# Antibody substitutions against an archaeal DUF3227 protein

The target was a DUF3227 domain-containing protein from Candidatus Bathyarchaeota archaeon, possibly a single domain of it.

Target sequence: MDEFERLLLKTIDETLRYTFGDVTTQAIYDYLEKKSCPISEIPRKLNTFSIELRMILGTGRRQILGSAAILEKTILKKLCLKLGIEFNEKGPVVFSDYIKKLREVYNHGKVRKF

Starting antibody Fv: VH: EVQLQESGPSLVKPSQTLSLTCSVTGDSITSGFWSWIRKFPGNKLEYMGYINFSGSARYHPSLKSRISITRDTSKNQYYLQLNSVTTEDTATYYCARQPLDYWGQGTSVTVSS VL: DIVLTQSPATLSVTPGDSVSLSCRASQSGILDIHWYQQKSHESPRLLIKYNSELVSGIPSRFSGSGSGTDFTLSINSVETEDFGMYFCQQDDYYLFTFGGGTKLEIK

Here is the predicted structure of the unmutated complex.
Amino acid sequence: MDEFERLLLKTIDETLRYTFGDVTTQAIYDYLEKKSCPISEIPRKLNTFSIELRMILGTGRRQILGSAAILEKTILKKLCLKLGIEFNEKGPVVFSDYIKKLREVYNHGKVRKF
Amino acid sequence: EVQLQESGPSLVKPSQTLSLTCSVTGDSITSGFWSWIRKFPGNKLEYMGYINFSGSARYHPSLKSRISITRDTSKNQYYLQLNSVTTEDTATYYCARQPLDYWGQGTSVTVSS
Amino acid sequence: DIVLTQSPATLSVTPGDSVSLSCRASQSGILDIHWYQQKSHESPRLLIKYNSELVSGIPSRFSGSGSGTDFTLSINSVETEDFGMYFCQQDDYYLFTFGGGTKLEIK
Repeated sequence: MDEFERLLLKTIDETLRYTFGDVTTQAIYDYLEKKSCPISEIPRKLNTFSIELRMILGTGRRQILGSAAILEKTILKKLCLKLGIEFNEKGPVVFSDYIKKLREVYNHGKVRKF
Repeated sequence: EVQLQESGPSLVKPSQTLSLTCSVTGDSITSGFWSWIRKFPGNKLEYMGYINFSGSARYHPSLKSRISITRDTSKNQYYLQLNSVTTEDTATYYCARQPLDYWGQGTSVTVSS
Repeated sequence: DIVLTQSPATLSVTPGDSVSLSCRASQSGILDIHWYQQKSHESPRLLIKYNSELVSGIPSRFSGSGSGTDFTLSINSVETEDFGMYFCQQDDYYLFTFGGGTKLEIK
């Protein structure tokens, strides 16, 4: 797992725990594992993560109004904060597409790892 | 080889603004993340904040109302401003490159009337 | 915000003793804890990264472990050059947090 994937995974984990608490977050992870999306694979299976998150939390009528879409937007906003860029409300709607753009920002920054 | 050097006043009066400069050679501050850290007389370390490759800064929550980190890319320097200082801000101030592999020598700052 | 609480504040040992230094996080999660040694008049030196990865060039008597909220730096058979301050540091992605430190001193 590269450094950007670890940043993403920690940000997802922080968001889930803040939103749902530890017990519910673990239940979400147990469900995802049964769907072939264990924690370590989430950064490489973002479409699966997004789909299964909607199955668990409901999508509402539209991504903007659904609880899964709100959670994904929260994750994106936290990532933008960590990378020091402004969240773009007009950016990609699909979660994995926005993450791909954020990876490009990360790579351009030449961020050093431990 | 990367080198960082702090400069600024060694004595600041309470309620004034502490201003420090970090001069960087051997690397560009337009890459990665660049930090300010301080060490208090009791050997406690506090991470104060950073400025990153895009010029964006983040600050430790305890300081966020008083701190500003800025840069001048043409001089390859970045700066600390700490407003409204008290005697509790007396410390050795370090600049460092993330992931804290290169540190300046530190500059001692005393806040006293 | 995550607070790191290190214990004990001071640990007095004889060279050859094996010791464990504690770092406790105020919140659980996927945490990256790094461990530093700082001797008098020196900058901190990284010993352990990502909870348990030994940094190249650091003696194998140092090891890190832990998960959840409890993290440990272990020194197997303390040597005289090991005395000094030890800090754990949480990596909240670029906005770091240090623990209060543990002083390892000769008994």

H: and L: mark the heavy and light chains, each numbered sequentially; unprefixed residues belong to the target. The light chain lay mainly along the helix bearing R6, K10 and D13. The heavy chain met the helix end and loop at L81–G84, together with the C-terminal stretch from V105 to F114.

All structures and changes in binding described here were computed, not measured. Each variant was compared with the baseline, the best design up to that point.

## L:G29P

L:G29, in CDR-L1, only grazed D13 and R17. With proline there, predicted binding was greatly reduced, and the model could not place the antibody reliably. Proline restricts the backbone and may have distorted a loop whose neighbouring residues gripped the target.

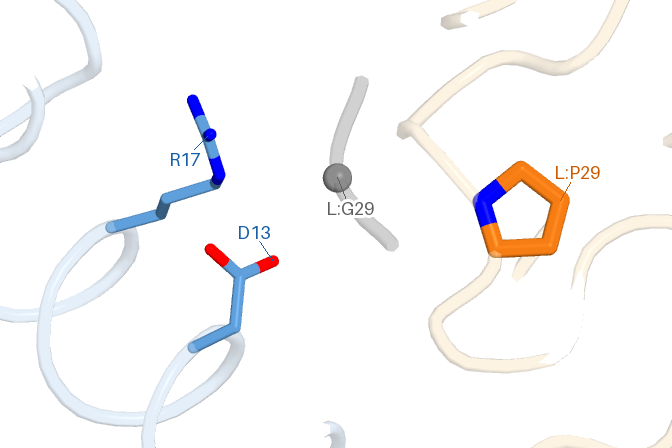
L:G29P overlaid on the baseline pose near D13 and R17, with the old residue gray, the new one orange and target residues blue. Dashes in these pictures mark polar contacts in a single prediction; only those that persist from model to model count as bonds in the text.

## H:F33Y/H:F53W

H:F33 in CDR-H1 rested against V111, and H:F53 in CDR-H2 against V105, G109 and V111. The variant with both side chains enlarged was much less likely to bind, by the model. No dependable complex emerged, and either substitution could have been responsible.

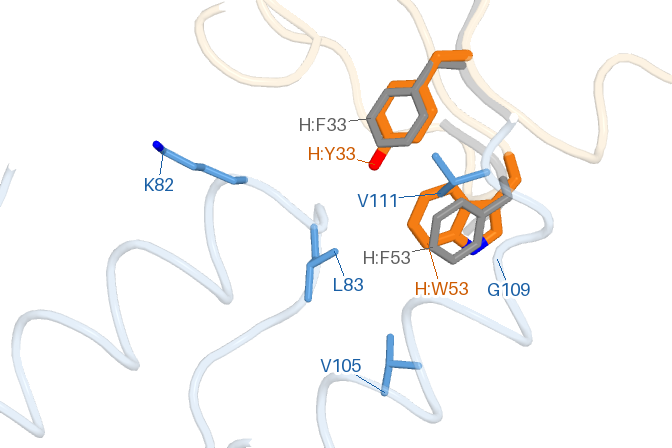
H:F33Y/H:F53W with K82, L83, V105, G109 and V111.

## H:F53I

Isoleucine alone replaced the ring covering V105, G109 and V111. Predicted affinity was far lower, and the binding mode became uncertain. Hydrophobicity was apparently not enough: a flat ring may lie against the helix at G109 in a way that a branched chain cannot.

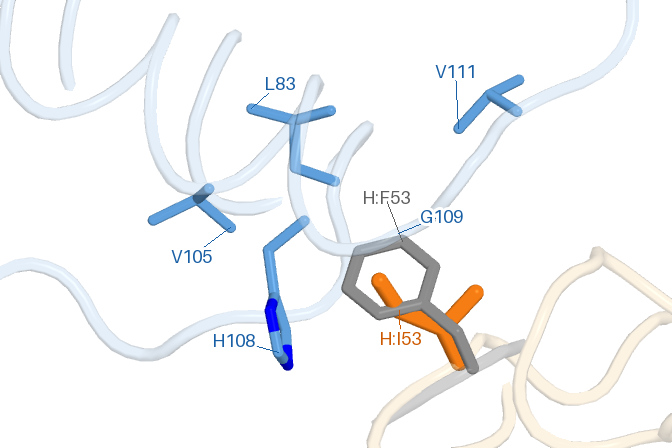
H:F53I overlaid on the baseline pose beside V105, G109 and V111.

## L:F96W

L:F96 in CDR-L3 packed against F114. Tryptophan left predicted binding essentially unchanged, and the variant was not retained. The new ring made no consistent target contact, suggesting that the aromatic pairing was dispensable. Elsewhere, H:F33 reached L83 and H:S54 lost its hydrogen bond to the G84 backbone.

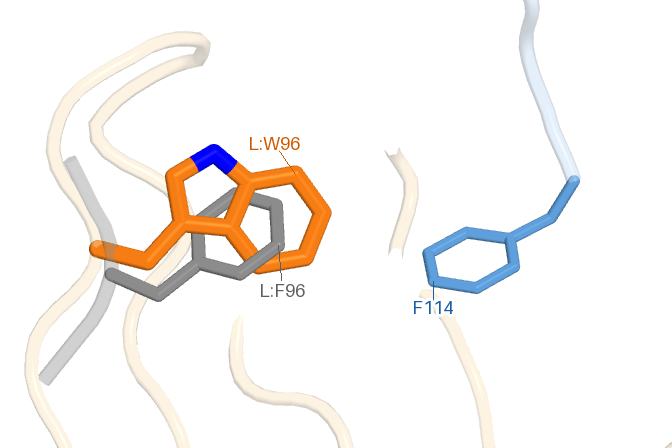
L:F96W beside F114.

## L:G29A

This substitution added a methyl group to the glycine skirting D13 and R17. Predicted affinity was about the same, so glycine stayed. Alanine touched those residues just as lightly, although other contacts shifted and L:S28 lost its hydrogen bond to D22. The loop seemed able to accommodate a small side chain.

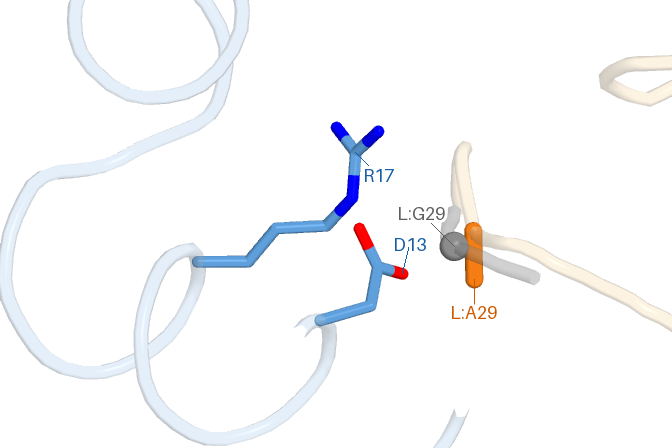
L:G29A near D13 and R17.

## H:F33Y/H:P99V

H:F33 lay on V111, while H:P99 in CDR-H3 contacted K113 and F114. This pair was predicted to bind more tightly and became the baseline.

H:Y33 kept the V111 contact and added a hydrogen bond to the K82 backbone, while H:V99 retained only F114. H:Q98 newly engaged V111 and R112, and H:F53 lost V105 and V111. The added hydroxyl or a more flexible CDR-H3 could explain the gain. The result also cast suspicion on tryptophan in the earlier H:F33Y/H:F53W pair.

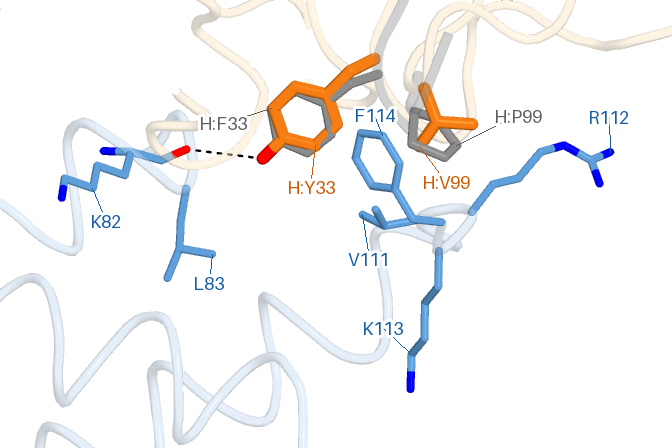
H:F33Y/H:P99V with K82, L83 and V111–F114.

## L:L31E/L:D91N

L:L31 in CDR-L1 brushed R6, and L:D91 in CDR-L3 hydrogen-bonded to K10 through its own backbone. Predicted binding was sharply reduced, with no trustworthy placement of the antibody. Glutamate near an arginine might seem favourable, but either change could have disturbed the loops; the contacts did not reveal the cause.

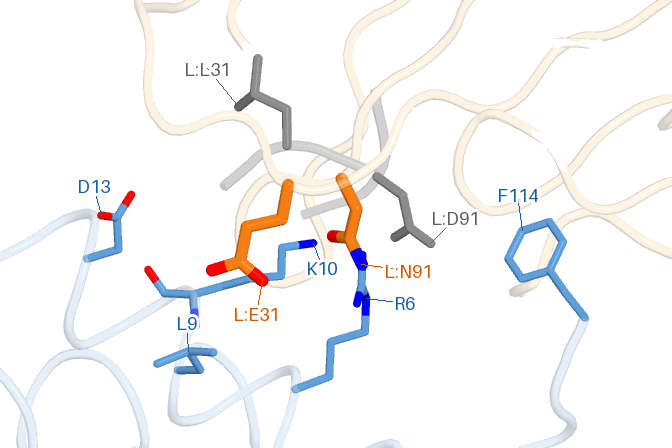
L:L31E/L:D91N overlaid on the baseline pose near R6, K10 and D13.

## L:Y93L

In the current baseline, L:Y93 of CDR-L3 packed among E3, L7, K82, L83 and Y106. Leucine gave higher predicted affinity and was carried forward.

It kept L7, K82 and L83, and the antibody shifted on the target. H:Y33 left V111 to pack against L83 and Y106, moving its hydrogen bond from the backbone of K82 to that of L83. The benefit may have come from this reseating more than from leucine's own contacts.

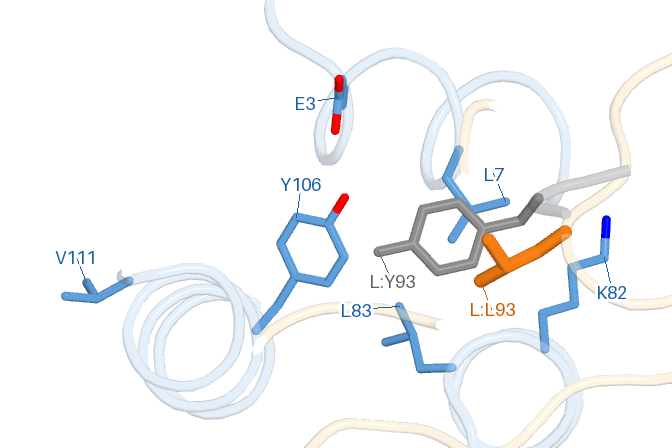
L:Y93L among E3, L7, K82, L83 and Y106.

## H:D27G

H:D27 in CDR-H1 formed a salt bridge with R112. Without its side chain, the antibody was predicted to bind more weakly. Glycine made no lasting contact, and a distant salt bridge between L:E53 and R6 also disappeared. A new bond from H:S31 to the G109 backbone apparently did not compensate for the lost charge pairing.

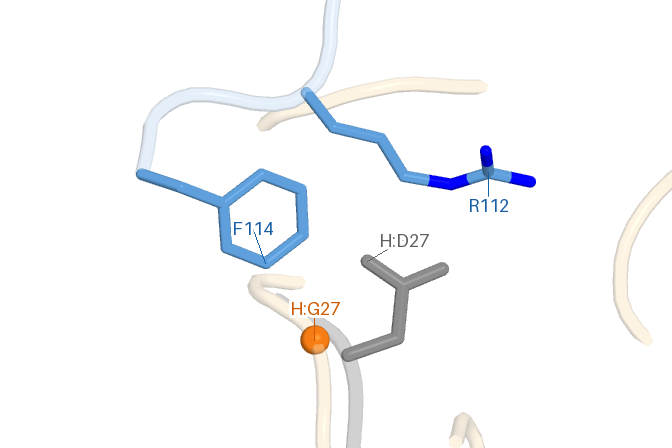
H:D27G near R112 and F114.

## H:F53H/L:D92R

H:F53 now packed on V105 and G109, while L:D92 formed a salt bridge with K82 and sat near the like-charged E14. By the model, this variant was far less likely to bind, and its position on the target was unresolved. Histidine put a polar ring on a nonpolar patch, and arginine brought positive charge toward K82; either could have done the damage.

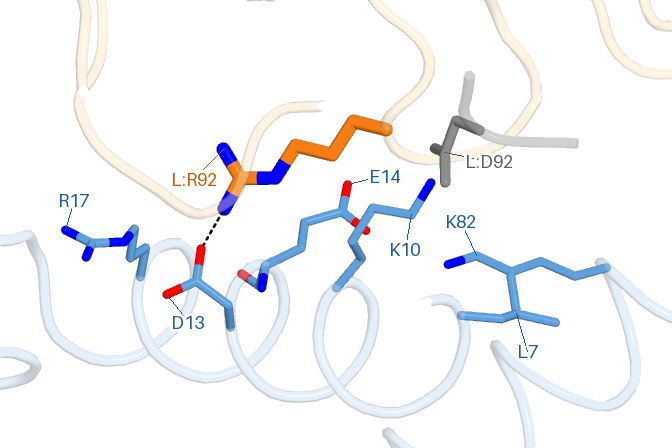
L:D92R with K10, E14 and K82.

## L:L93Y/L:F96T

L:L93 contacted L7, K82 and L83, whereas L:F96 no longer touched the target consistently. Predicted binding was improved, making this the new baseline.

The restored tyrosine covered the same residues as leucine, and threonine made no stable contact. H:Y50 gained packing on G84, and the hold on K10 passed from L:D91 to L:I30 and L:D92. This variant differed from the earlier H:F33Y/H:P99V baseline only by L:F96T, which pointed to threonine as the useful change. It presumably acted indirectly, perhaps by letting the loops settle.

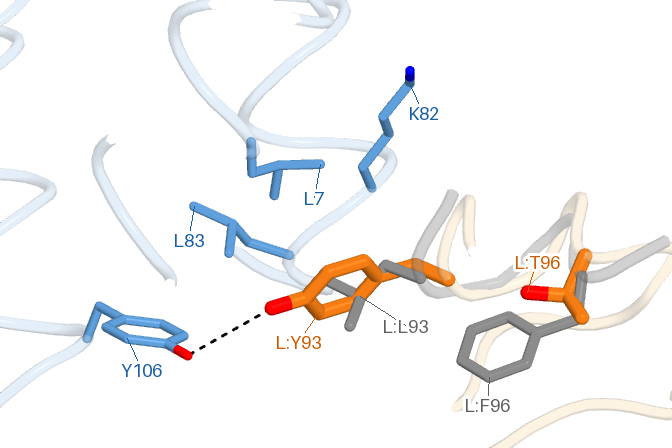
L:L93Y/L:F96T with L7, K82, L83 and Y106.

## L:G29L

Leucine replaced the glycine at the edge of D13 and R17. The variant was predicted to bind much more weakly, and no credible complex was obtained. Taken with proline and alanine, this suggested a position that accepted neither bulk nor a constrained backbone.

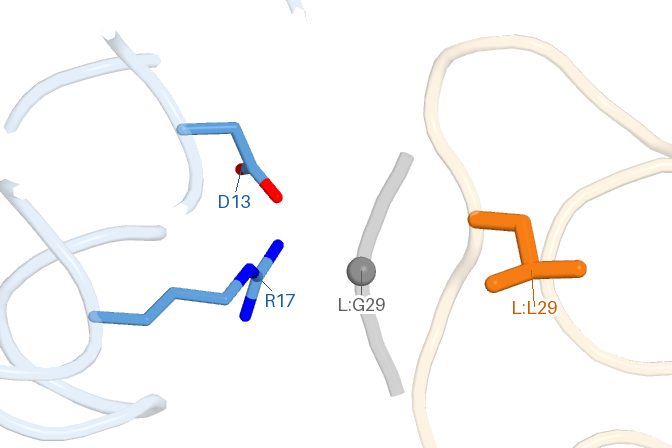
L:G29L near D13 and R17.

## H:Y33T

H:Y33 packed on L83 and Y106 and hydrogen-bonded to the L83 backbone. Threonine made predicted affinity much lower. It held no regular target contact, and H:Y50 also lost its L83 bond and G84 packing. Although threonine has a hydroxyl, it was probably too short to do the work of the ring.

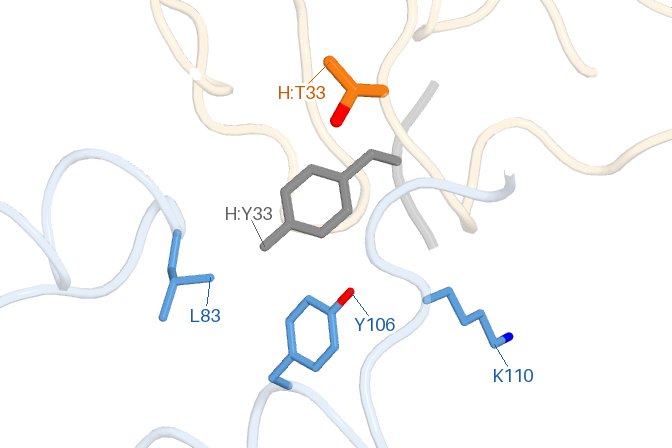
H:Y33T near L83, Y106 and K110.

## H:Y50E/L:Y93F

H:Y50 in CDR-H2 hydrogen-bonded to the backbone of K82, L83 and G84, and L:Y93 packed on L7, K82 and L83. Together, the substitutions left predicted binding greatly reduced.

H:E50 failed to engage the target, L:F93 exchanged L83 for R112, and H:Y33 lost Y106. Glutamate was the likelier culprit, though it was not tested alone: a carboxylate cannot donate hydrogen bonds to the carbonyls exposed at a helix end.

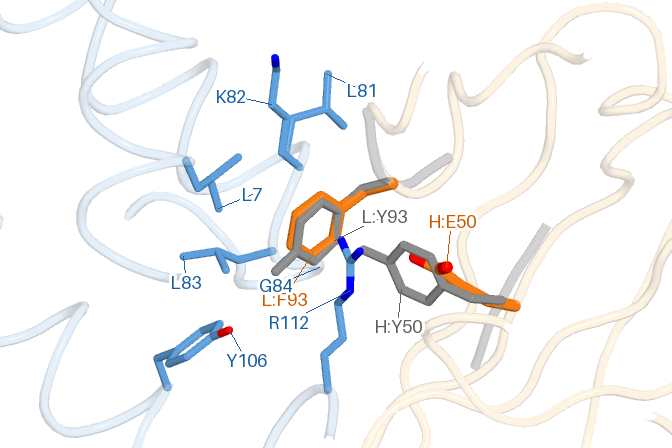
H:Y50E/L:Y93F with L7, L81–G84, Y106 and R112.

## H:Y33E/L:Y94F

H:Y33 sat against L83 and Y106, bonding to the backbone of the former, and L:Y94 lay on L81 and K82. The model judged this variant much less likely to bind and found no convincing pose. Replacing the ring at H:33 with a charge plausibly mattered most, given the threonine result, but L:Y94F may have contributed.

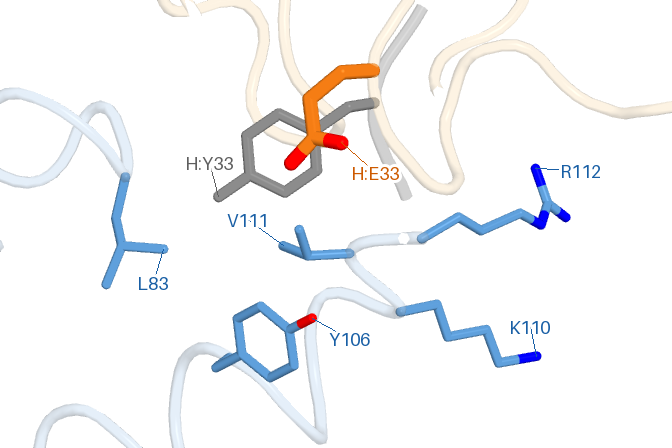
H:Y33E with L83, Y106 and K110–R112.

## The resulting design

The best design carried H:F33Y/H:P99V/L:F96T, with L:93 back at its original tyrosine. It was predicted to bind far more tightly than the starting antibody, and its modelled interface was confident.

Final sequence: VH: EVQLQESGPSLVKPSQTLSLTCSVTGDSITSGYWSWIRKFPGNKLEYMGYINFSGSARYHPSLKSRISITRDTSKNQYYLQLNSVTTEDTATYYCARQVLDYWGQGTSVTVSS VL: DIVLTQSPATLSVTPGDSVSLSCRASQSGILDIHWYQQKSHESPRLLIKYNSELVSGIPSRFSGSGSGTDFTLSINSVETEDFGMYFCQQDDYYLTTFGGGTKLEIK

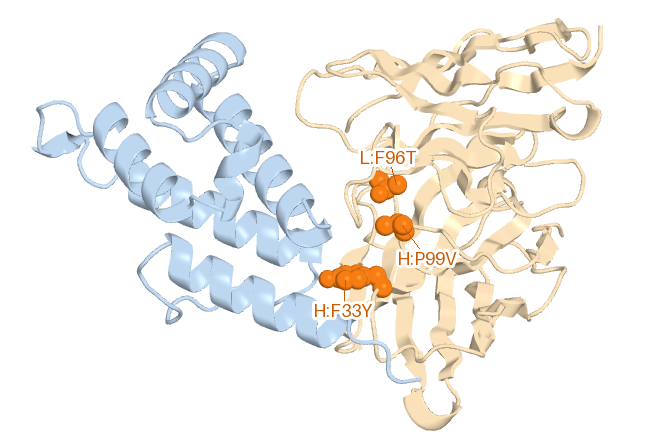
The final complex, with the target pale blue, the antibody pale orange and side chains differing from the start as orange spheres.

## What the target asks of a binder

The predictions favoured a grip centred on L81–G84. Tyrosines at H:33 and H:50 combined packing with hydrogen bonds to the target backbone, supported by H:N52, H:S56 and H:R58. Phenylalanine suited H:53, over V105 and G109. L:93 accepted tyrosine or leucine against L7, K82 and L83, while L:I30 anchored the helix at L9, K10 and D13.

Acidic side chains met the surrounding basic residues: H:D27 with R112, L:D32 with R6 and L:D92 with K82, although only the first was tested alone. Valine at H:99 and a small threonine at L:96 belonged to the best design, and ring packing on F114 appeared unnecessary.

The predictions argued against proline or bulk at L:29, a short side chain at H:33, isoleucine at H:53 and removal of the H:27 carboxylate. Less certainly, since these came in pairs, they also disfavoured glutamate at H:33 or H:50, tryptophan or histidine at H:53, arginine at L:92 and the L:L31E/L:D91N combination.